Side-chain replacements in a minibinder against an actinomycete NUDIX protein

The target was a NUDIX domain-containing protein from Actinomycetes, with the sequence: MWLRTVSHFPAYRGGMRTESAEFLAALPRKRMGSGALFVDESDRILLVEPTYKDHWEFPGGVVEADESPYATAVREIQEELGMAVTLGPLLVLDWIPPRGDHSEGVMLLFDGGVLTARTAAAIELQAEELRSWAWSDDAEIAQRLPDFMTRRALAARRARKLGATAYLEYGFPVG

The starting binder had the sequence: MSSILRKLKEELGISKDDAAEFLEDFGKDPEAALAKILKKYGWSDDSEKSKALRQAMDDRLFF

Folding the sequences together gives this model.
């Protein structure tokens, strides 16, 4: 039962020694975040304003141990917005390089789809963490988000229209 | 995100009211907010609780 990632199994185990807990603990890991892109009928995106930072963000959060990124996005949206959702496909995977003393990570955004005015009116914001939420047009996206997250937002919206998934590094398309 | 409020409450034992205040304070001056809550809870800078708090905030701010 040393396989913490056990839905996953080595593809080949025939001639291999059993991996020690110390070896597995030493493997490189990346922290992950997960959220969703919601749009309205005017193709504006839903952003939330945290109390603890000076810029806005997508609904979502940090992926917990033994939790899939999809499950994380669903859980965080319930916690932050009071909404039970079924999310569509992955729109973006964005590798974020280390910055100063802050280690690398990976952010995933799933398709939240079009949120009607009626559903949006029923949002129950988690006020201890979030100051507000708003539909954001392109100018507001650039104003509310740092540049790399603005690139991520626009790439996610484009991926949704194309029925595609975009791979990004620091918000830049790669490949 | 992992609800940062839930992580502060359940993993670090910070009361709901203290966590909400800490988050608001952190938005204004992160180091002052950290110093204040560490002092209130009696955590030294090098304690496991202090390290976990700093890591939780770093993770939340990164994405």

All structures and binding outcomes described here were computed predictions rather than measurements.

The variant combining Met1 to Trp and Phe62 to Tyr was predicted to be detrimental relative to the starting binder. At the N-terminus, Trp1 gained contacts with the target's Glu57, Gly60, Gly61 and Val62. Near the C-terminus, however, Tyr62 abandoned the site that Phe62 had filled among the target's Arg31, Ile96, Arg99 and His102 to Gly105, and lay against target His55 and His102. The binder's Asp58 also lost its salt bridge to target Arg31. These losses may have outweighed the gain.

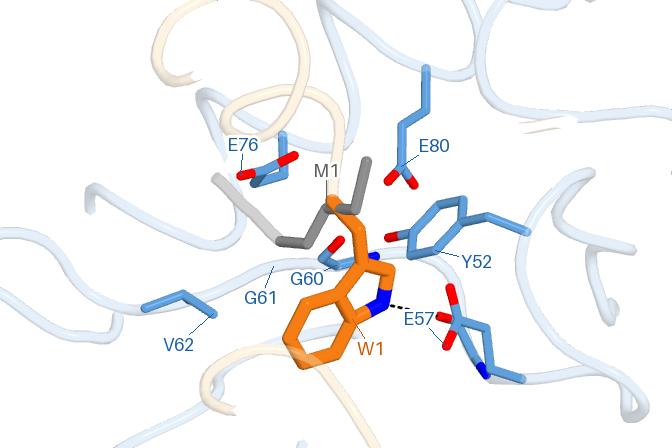
Met1 to Trp near target Glu57, Gly60, Gly61 and Val62, with the old side chain in gray, the new one in orange and target residues in blue. In every panel, a dashed line is a polar contact in that particular model; the text goes by what most predictions agree on, which may be fewer bonds.

The form carrying Arg60 to Asn and Phe63 to Met was predicted to grip the target about as tightly as the starting binder. Asn60 gave up the salt bridges to target Glu57 and Glu80 but stayed against target Tyr52. Met63 covered less surface than phenylalanine, yet still reached the target's Gly33 and Met107, suggesting that a flexible hydrophobic residue could serve there.

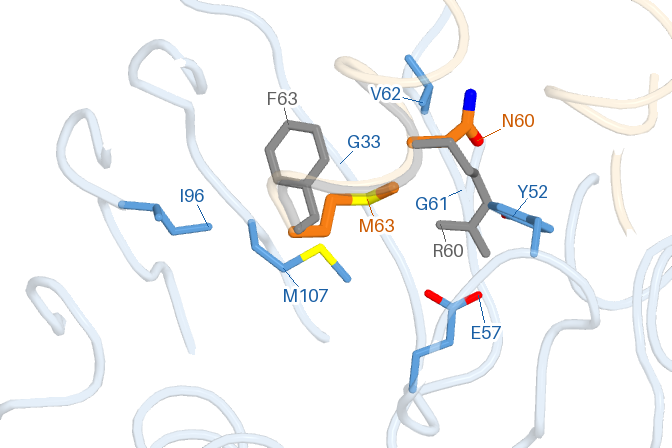
Phe63 to Met and Arg60 to Asn, with target Gly33, Tyr52, Glu57 and Met107.

The variant with Lys7 to Arg, Lys16 to Ala and Leu61 to Gln showed far poorer predicted binding. Ala16 could not keep the lysine's salt bridge to target Glu128, and the binder's Ala20 lost contact with the same residue. Arg7 had no steady partner, and Gln61 rested on target Lys53 as leucine had. These modest changes did not account for so large a decline.

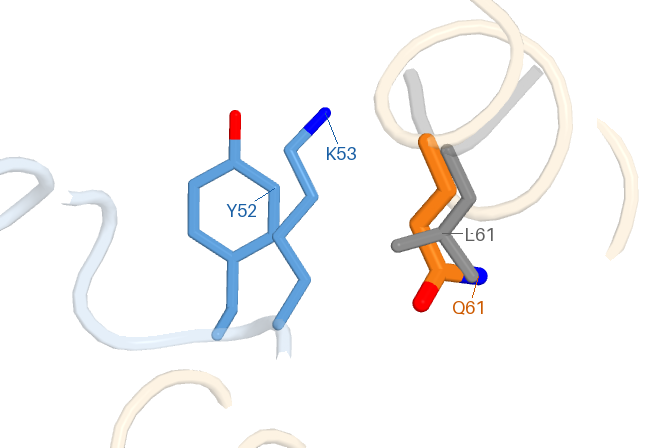
Leu61 to Gln beside target Tyr52 and Lys53.

With Met1 to Glu and Phe62 to Met, the binder's modelled grip was about the same. Position 1 only grazed target Glu79 in either form. Met62 retained part of the ring's footprint, including the target's Arg31 and Ile96, which was apparently enough in this setting.

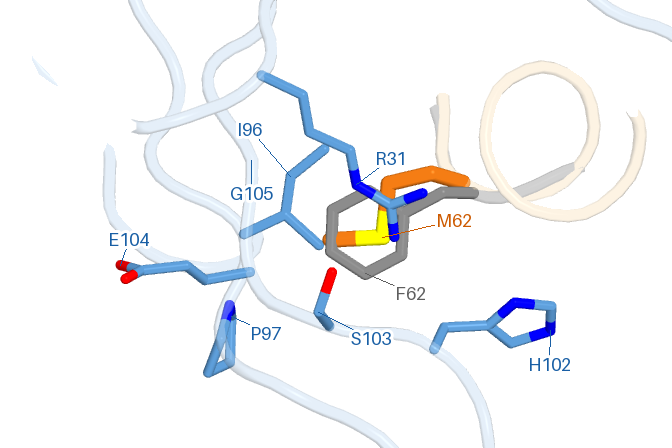
Phe62 to Met among target Arg31, Ile96, Ser103 and Glu104.

Combining Ala19 to Val with Gly27 to Arg was predicted to be beneficial, and this variant became the running best. In the second helix, Gly27 had scarcely reached the target loop of Thr51, Tyr52 and Lys53. Arg27 lay along that loop and formed salt bridges to target Glu49 and Asp54, despite the like charge of target Arg131 nearby. Position 19 made no steady target contact in either form, so the arginine was the likelier contributor, although it was not tested alone.

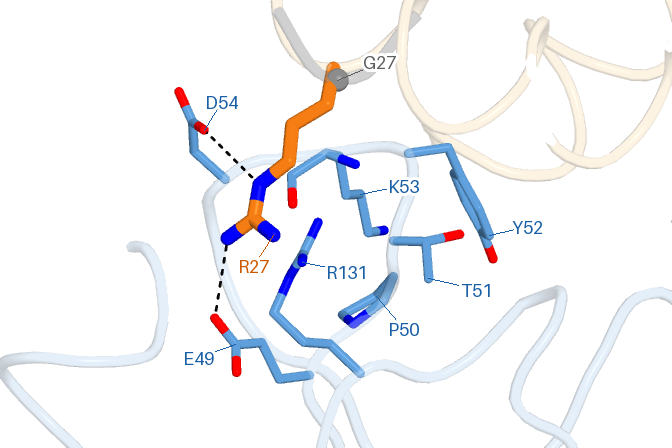
Gly27 to Arg, with target Glu49, Thr51, Tyr52, Lys53, Asp54 and Arg131.

The form with Met1 to Glu and Phe62 to Leu was expected to hold the target less tightly than the running best. Glu1 lacked the backbone hydrogen bonds that Met1 now made to target Arg75 and Glu79, and the binder's Ser3 lost its bonds to target Val62 and Glu64. Leu62 kept the target's Arg31, Ile96 and Gly105 but missed His102 to Glu104. Either end of the binder could have been responsible.

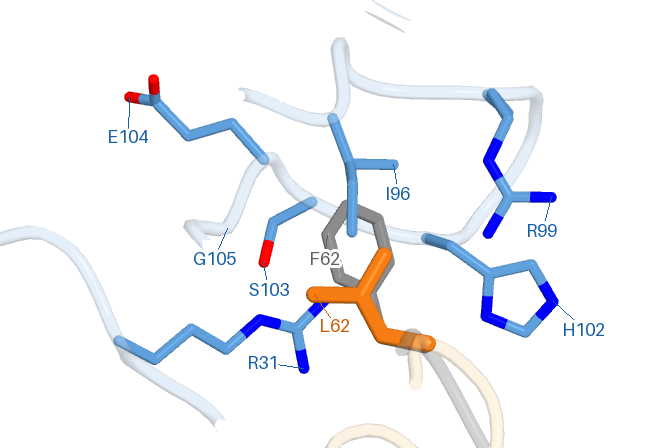
Phe62 to Leu among target Arg31, Ile96, His102 and Gly105.

The variant bearing Leu23 to Ile, Asp59 to Asn and Arg60 to Tyr showed much poorer computed binding. Ile23 still touched target Tyr52, but the other replacements removed charges from the fourth helix. Asn59 offered target Arg31 a hydrogen bond in place of a salt bridge, and Tyr60 could not pair with target Glu57 and Glu80. Since Asn60 had been tolerated earlier, the missing positive charge was unlikely to be the whole explanation.

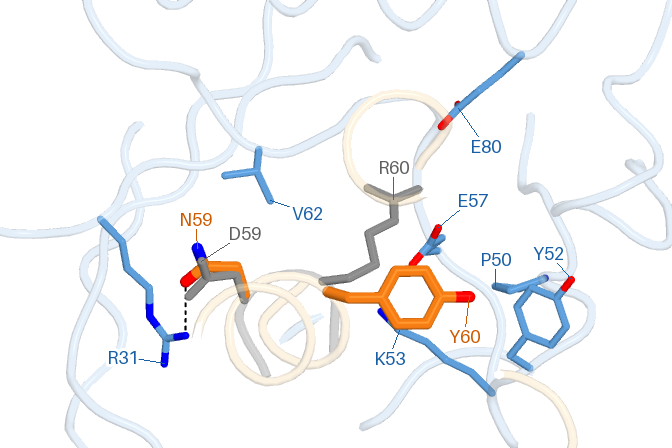
Arg60 to Tyr and Asp59 to Asn, with target Arg31, Tyr52, Glu57 and Glu80.

With Ser2 to Thr, Glu10 to Gln and Lys16 to Ser, the binder was predicted to grip better, and all three replacements were carried forward. Thr2 kept the serine's hydrogen bond to target Glu129 and, being a methyl group larger, also nestled against target Glu76 and Glu79. Position 10 had no steady contact, although losing a negative charge may have suited this acidic region. Ser16 largely withdrew from target Glu128, suggesting that the lysine was dispensable.

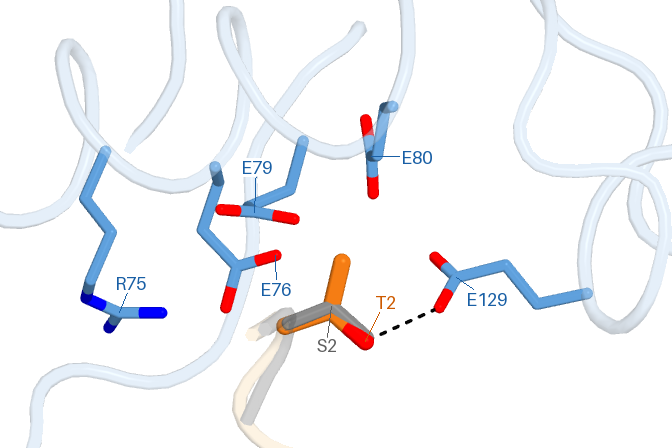
Ser2 to Thr among target Glu76, Glu79 and Glu129.

Pairing Arg60 to Lys with Phe62 to Leu was computed to be inconsequential. Lys60 preserved the contact with target Tyr52 and the salt bridge to target Glu57, losing the one to Glu80. Leu62 touched only the target's Arg31 and Ile96. Either the smaller footprint cost little here or the lysine offset it.

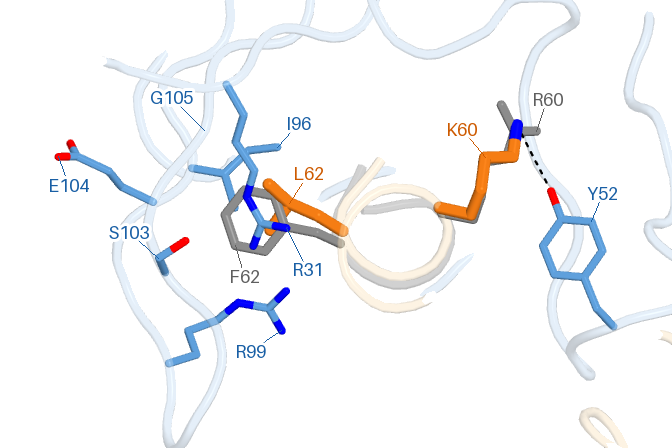
Phe62 to Leu and Arg60 to Lys, with target Arg31, Tyr52 and Ile96.

Applied to the newer running best, Met1 to Glu and Phe62 to Leu gave a form predicted to grip far less tightly. This time Glu1 kept the backbone hydrogen bonds to target Arg75 and Glu79. Leu62, however, touched only target His102, and the binder's Asp58 lost its salt bridge to target Arg31. Leucine thus appeared to be an unreliable occupant of the site, holding Arg31 and Ile96 in some variants and slipping away in this one.

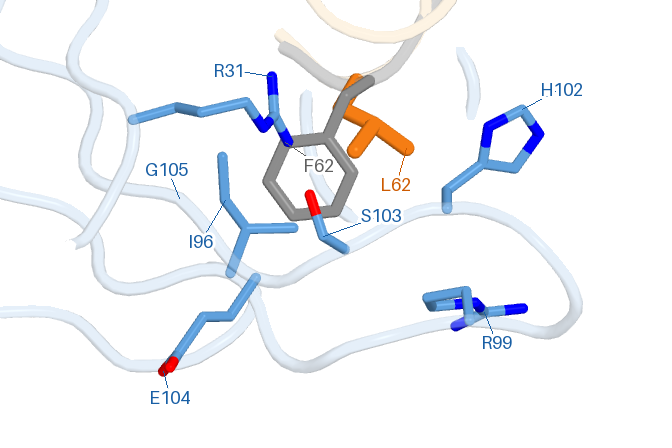
Phe62 to Leu, with target Arg31, Ile96, Arg99 and His102.

The variant with Leu5 to His and Leu23 to Val showed far poorer modelled binding. In the first helix, His5 exchanged contact with target Gln126 for contact with Glu128 and hydrogen bonds to Glu129, while the binder's Thr2 lost its own bond to Glu129. Val23 kept target Tyr52 but no longer reached Glu129. The new polar contacts apparently did not make up for the leucines, which may also have helped seat the helices.

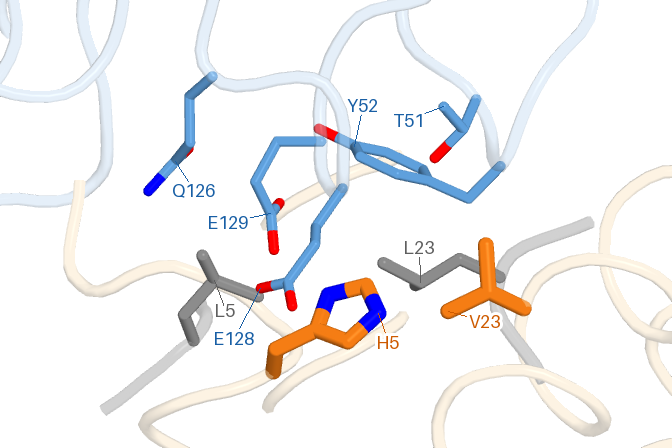
Leu23 to Val and Leu5 to His, with target Tyr52, Gln126, Glu128 and Glu129.

With Met1 to Glu, Asp58 to Ser and Leu61 to Met, the binder was expected to grip worse. Glu1 and Met61 reproduced their predecessors' contacts. Ser58 hydrogen-bonded to target Arg31 and His102 but, being neutral, could not form the salt bridge to Arg31. This loss was a plausible cause, though the binder's Arg27 also parted from target Glu49.

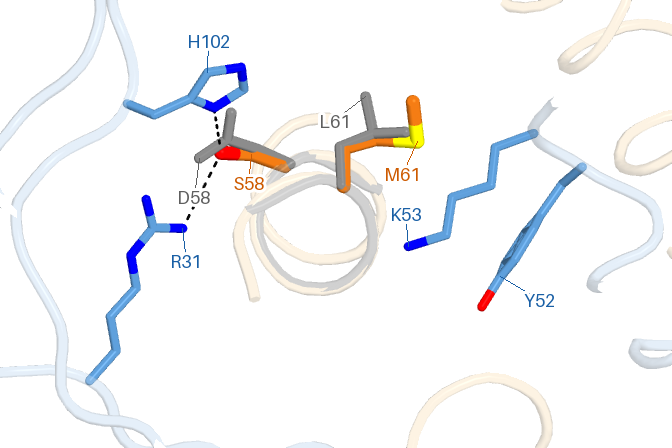
Asp58 to Ser and Leu61 to Met, with target Arg31, Lys53 and His102.

The combination of Thr2 to Ser, Lys7 to Tyr and Arg27 to Gly was predicted to be strongly detrimental. It undid two earlier replacements: Gly27 surrendered the salt bridges to target Glu49 and Asp54 and most contact with the Tyr52 loop, while Ser2 lost the fit against target Glu76 and Glu79. Tyr7 found no steady partner. The result supported the value of Arg27 and Thr2 without separating them.

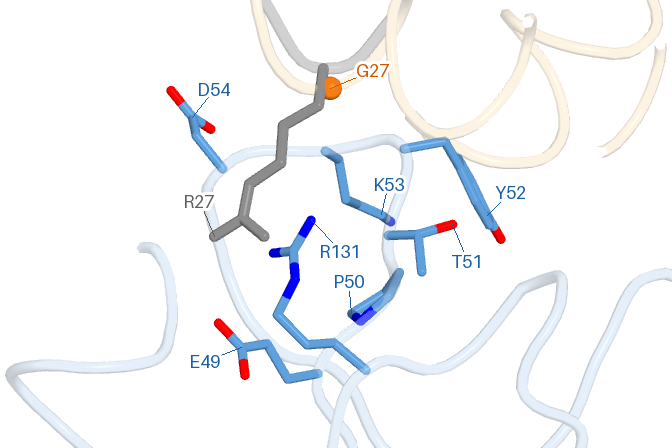
Arg27 to Gly, with target Glu49, Thr51, Tyr52, Lys53 and Asp54.

The form with Arg27 to Lys and Phe62 to Met had a looser predicted grip. Lys27 still lay along the target's Thr51 to Lys53 but formed neither salt bridge, and remained close to the positive target Arg131. Met62 touched only target Arg31 and Ile96. As methionine had been tolerated there before, the decline may have reflected the loss of arginine's longer reach and broader charged tip.

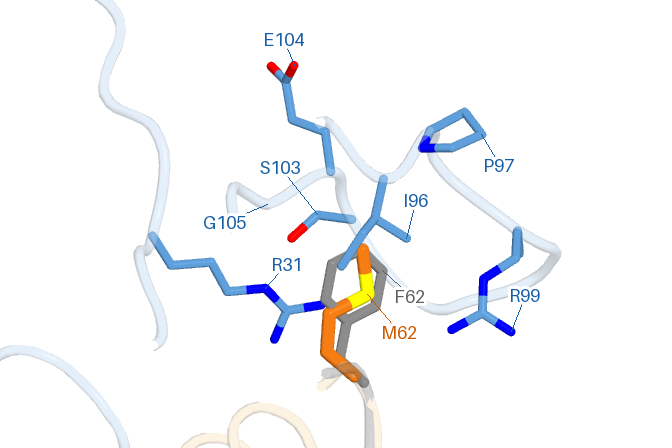
Phe62 to Met among target Arg31, Ile96, Arg99 and Gly105.

The variant carrying Gln55 to Arg and Phe62 to Lys showed poorer predicted binding. Gln55 had only brushed target Arg31, and Arg55 made no steady contact. Lys62 left the phenylalanine's site for the target's His55, His102, Phe148 and Met149. A positive side chain was probably ill suited to a site bordered by target Arg31 and Arg99.

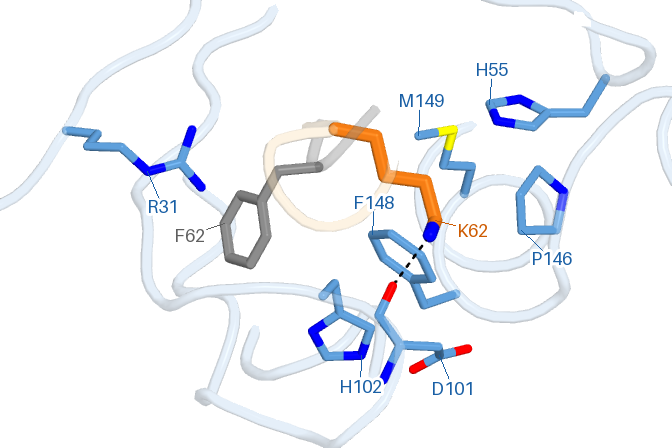
Phe62 to Lys, with target Arg31, His55, His102, Phe148 and Met149.

With Leu23 to Gly and Phe63 to Tyr, the modelled grip was far worse. The binder could not be placed reliably, so its new contacts were unknown. Glycine removed a side chain that had met target Tyr52 and Glu129, and may have destabilized the second helix. Tyrosine added a hydroxyl to a ring that had sat against the largely nonpolar target residues Met32, Ile96, Val106 and Met107. Either could have been disruptive.

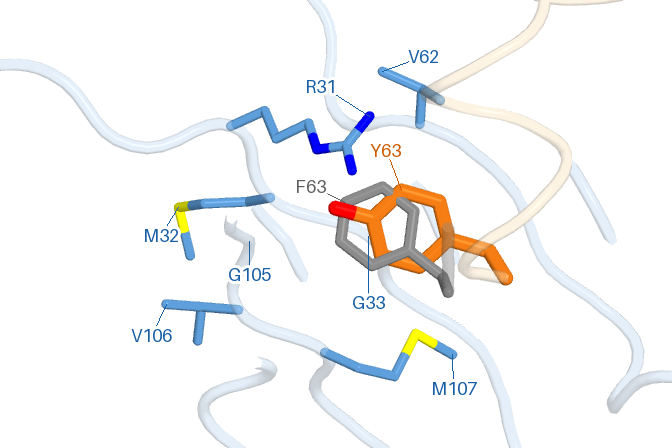
Phe63 to Tyr, with target Met32, Gly33, Val106 and Met107.

The variant with Ile4 to Leu and Arg60 to Lys was predicted to be beneficial and became the running best. Leu4 kept the contact with target Tyr52 and also reached target Glu129, as the neighbouring Leu5 now did. Lys60 stayed against Tyr52 and retained the salt bridge to target Glu57, though not that to Glu80. A closer fit of the first helix may have helped, but neither replacement was tested alone.

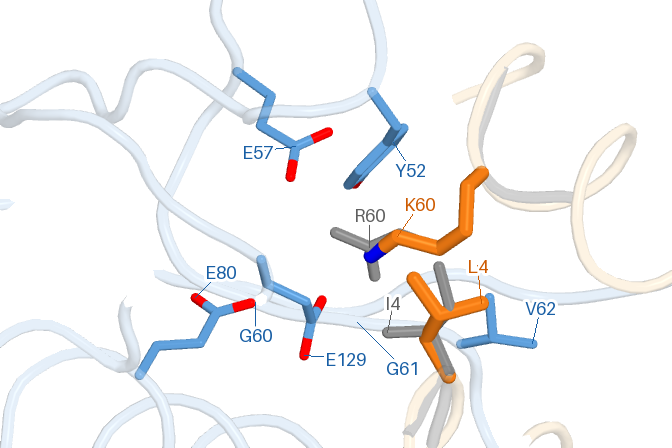
Arg60 to Lys and Ile4 to Leu, with target Tyr52, Glu57, Glu80 and Glu129.

The form with Ser3 to Gln and Glu24 to Asp was computed to grip about as tightly as the running best. Gln3 lost the serine's side-chain hydrogen bonds but remained against target Val62 and Glu64, with its backbone bonded to target Glu76. Asp24 left target Thr51 while preserving the salt bridge to target Arg131. The retained contacts apparently sufficed.

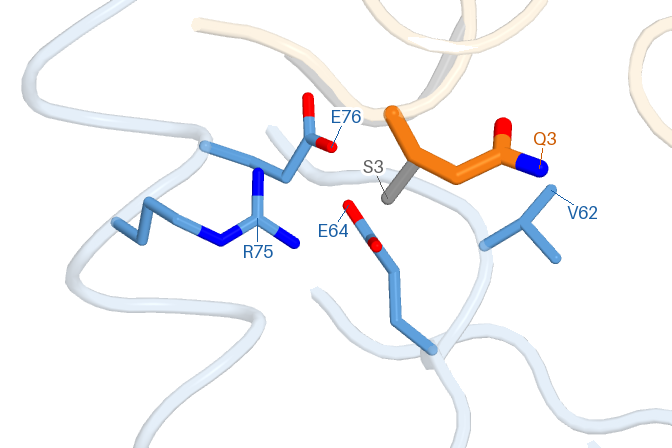
Ser3 to Gln among target Val62, Glu64, Arg75 and Glu76.

The variant with Leu4 to Ala and Leu5 to Phe showed much poorer predicted binding. The short Ala4 no longer reached target Tyr52 or Glu129, and the bulky Phe5 only skimmed Glu129, losing target Gln126 and Glu128. Contacts of the binder's first three residues also shifted, suggesting that the leucines had helped position the whole N-terminus.

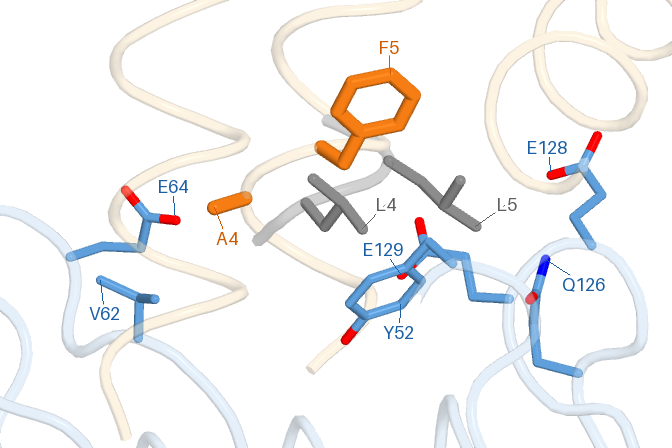
Leu5 to Phe and Leu4 to Ala, with target Tyr52, Gln126, Glu128 and Glu129.

The best design overall carried Ser2 to Thr, Ile4 to Leu, Glu10 to Gln, Lys16 to Ser, Ala19 to Val, Gly27 to Arg and Arg60 to Lys. Its interface was modelled with confidence, and it was predicted to bind far better than the starting binder. Its sequence was: MTSLLRKLKQELGISSDDVAEFLEDFRKDPEAALAKILKKYGWSDDSEKSKALRQAMDDKLFF

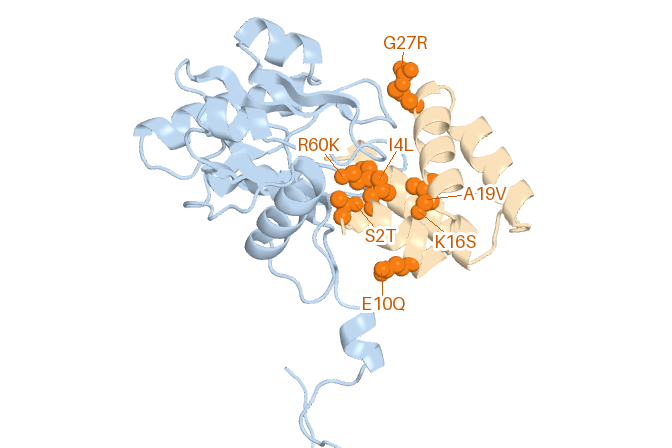
The final complex, with the target in pale blue, the binder in pale orange and side chains that differ from the start as orange spheres.

Taken together, the predictions favored a binder that surrounded the target's Tyr52 with Leu4, Leu23, Phe26, Arg27, Met57 and Lys60. Arginine was preferred at position 27, where it reached the target's acidic Asp54, and lysine or arginine suited position 60, facing target Glu57. At the N-terminus, they favored Thr2 among the target's glutamates and leucines at positions 4 and 5 against target Glu129. At the C-terminus, they favored Asp58 and Asp59 opposite target Arg31, followed by Phe62 and Phe63 around target Ile96 and Gly105, with methionine sometimes tolerated in place of either ring.

With the caution that replacements were always tested in combination, the predictions argued against shrinking or reshaping Leu4, Leu5 and Leu23, neutralizing Asp58 or Asp59, placing glycine or lysine at position 27, and introducing tyrosine at positions 60, 62 or 63. Lysine, and usually leucine, also accompanied poorer predicted binding at position 62, where phenylalanine filled the site most fully.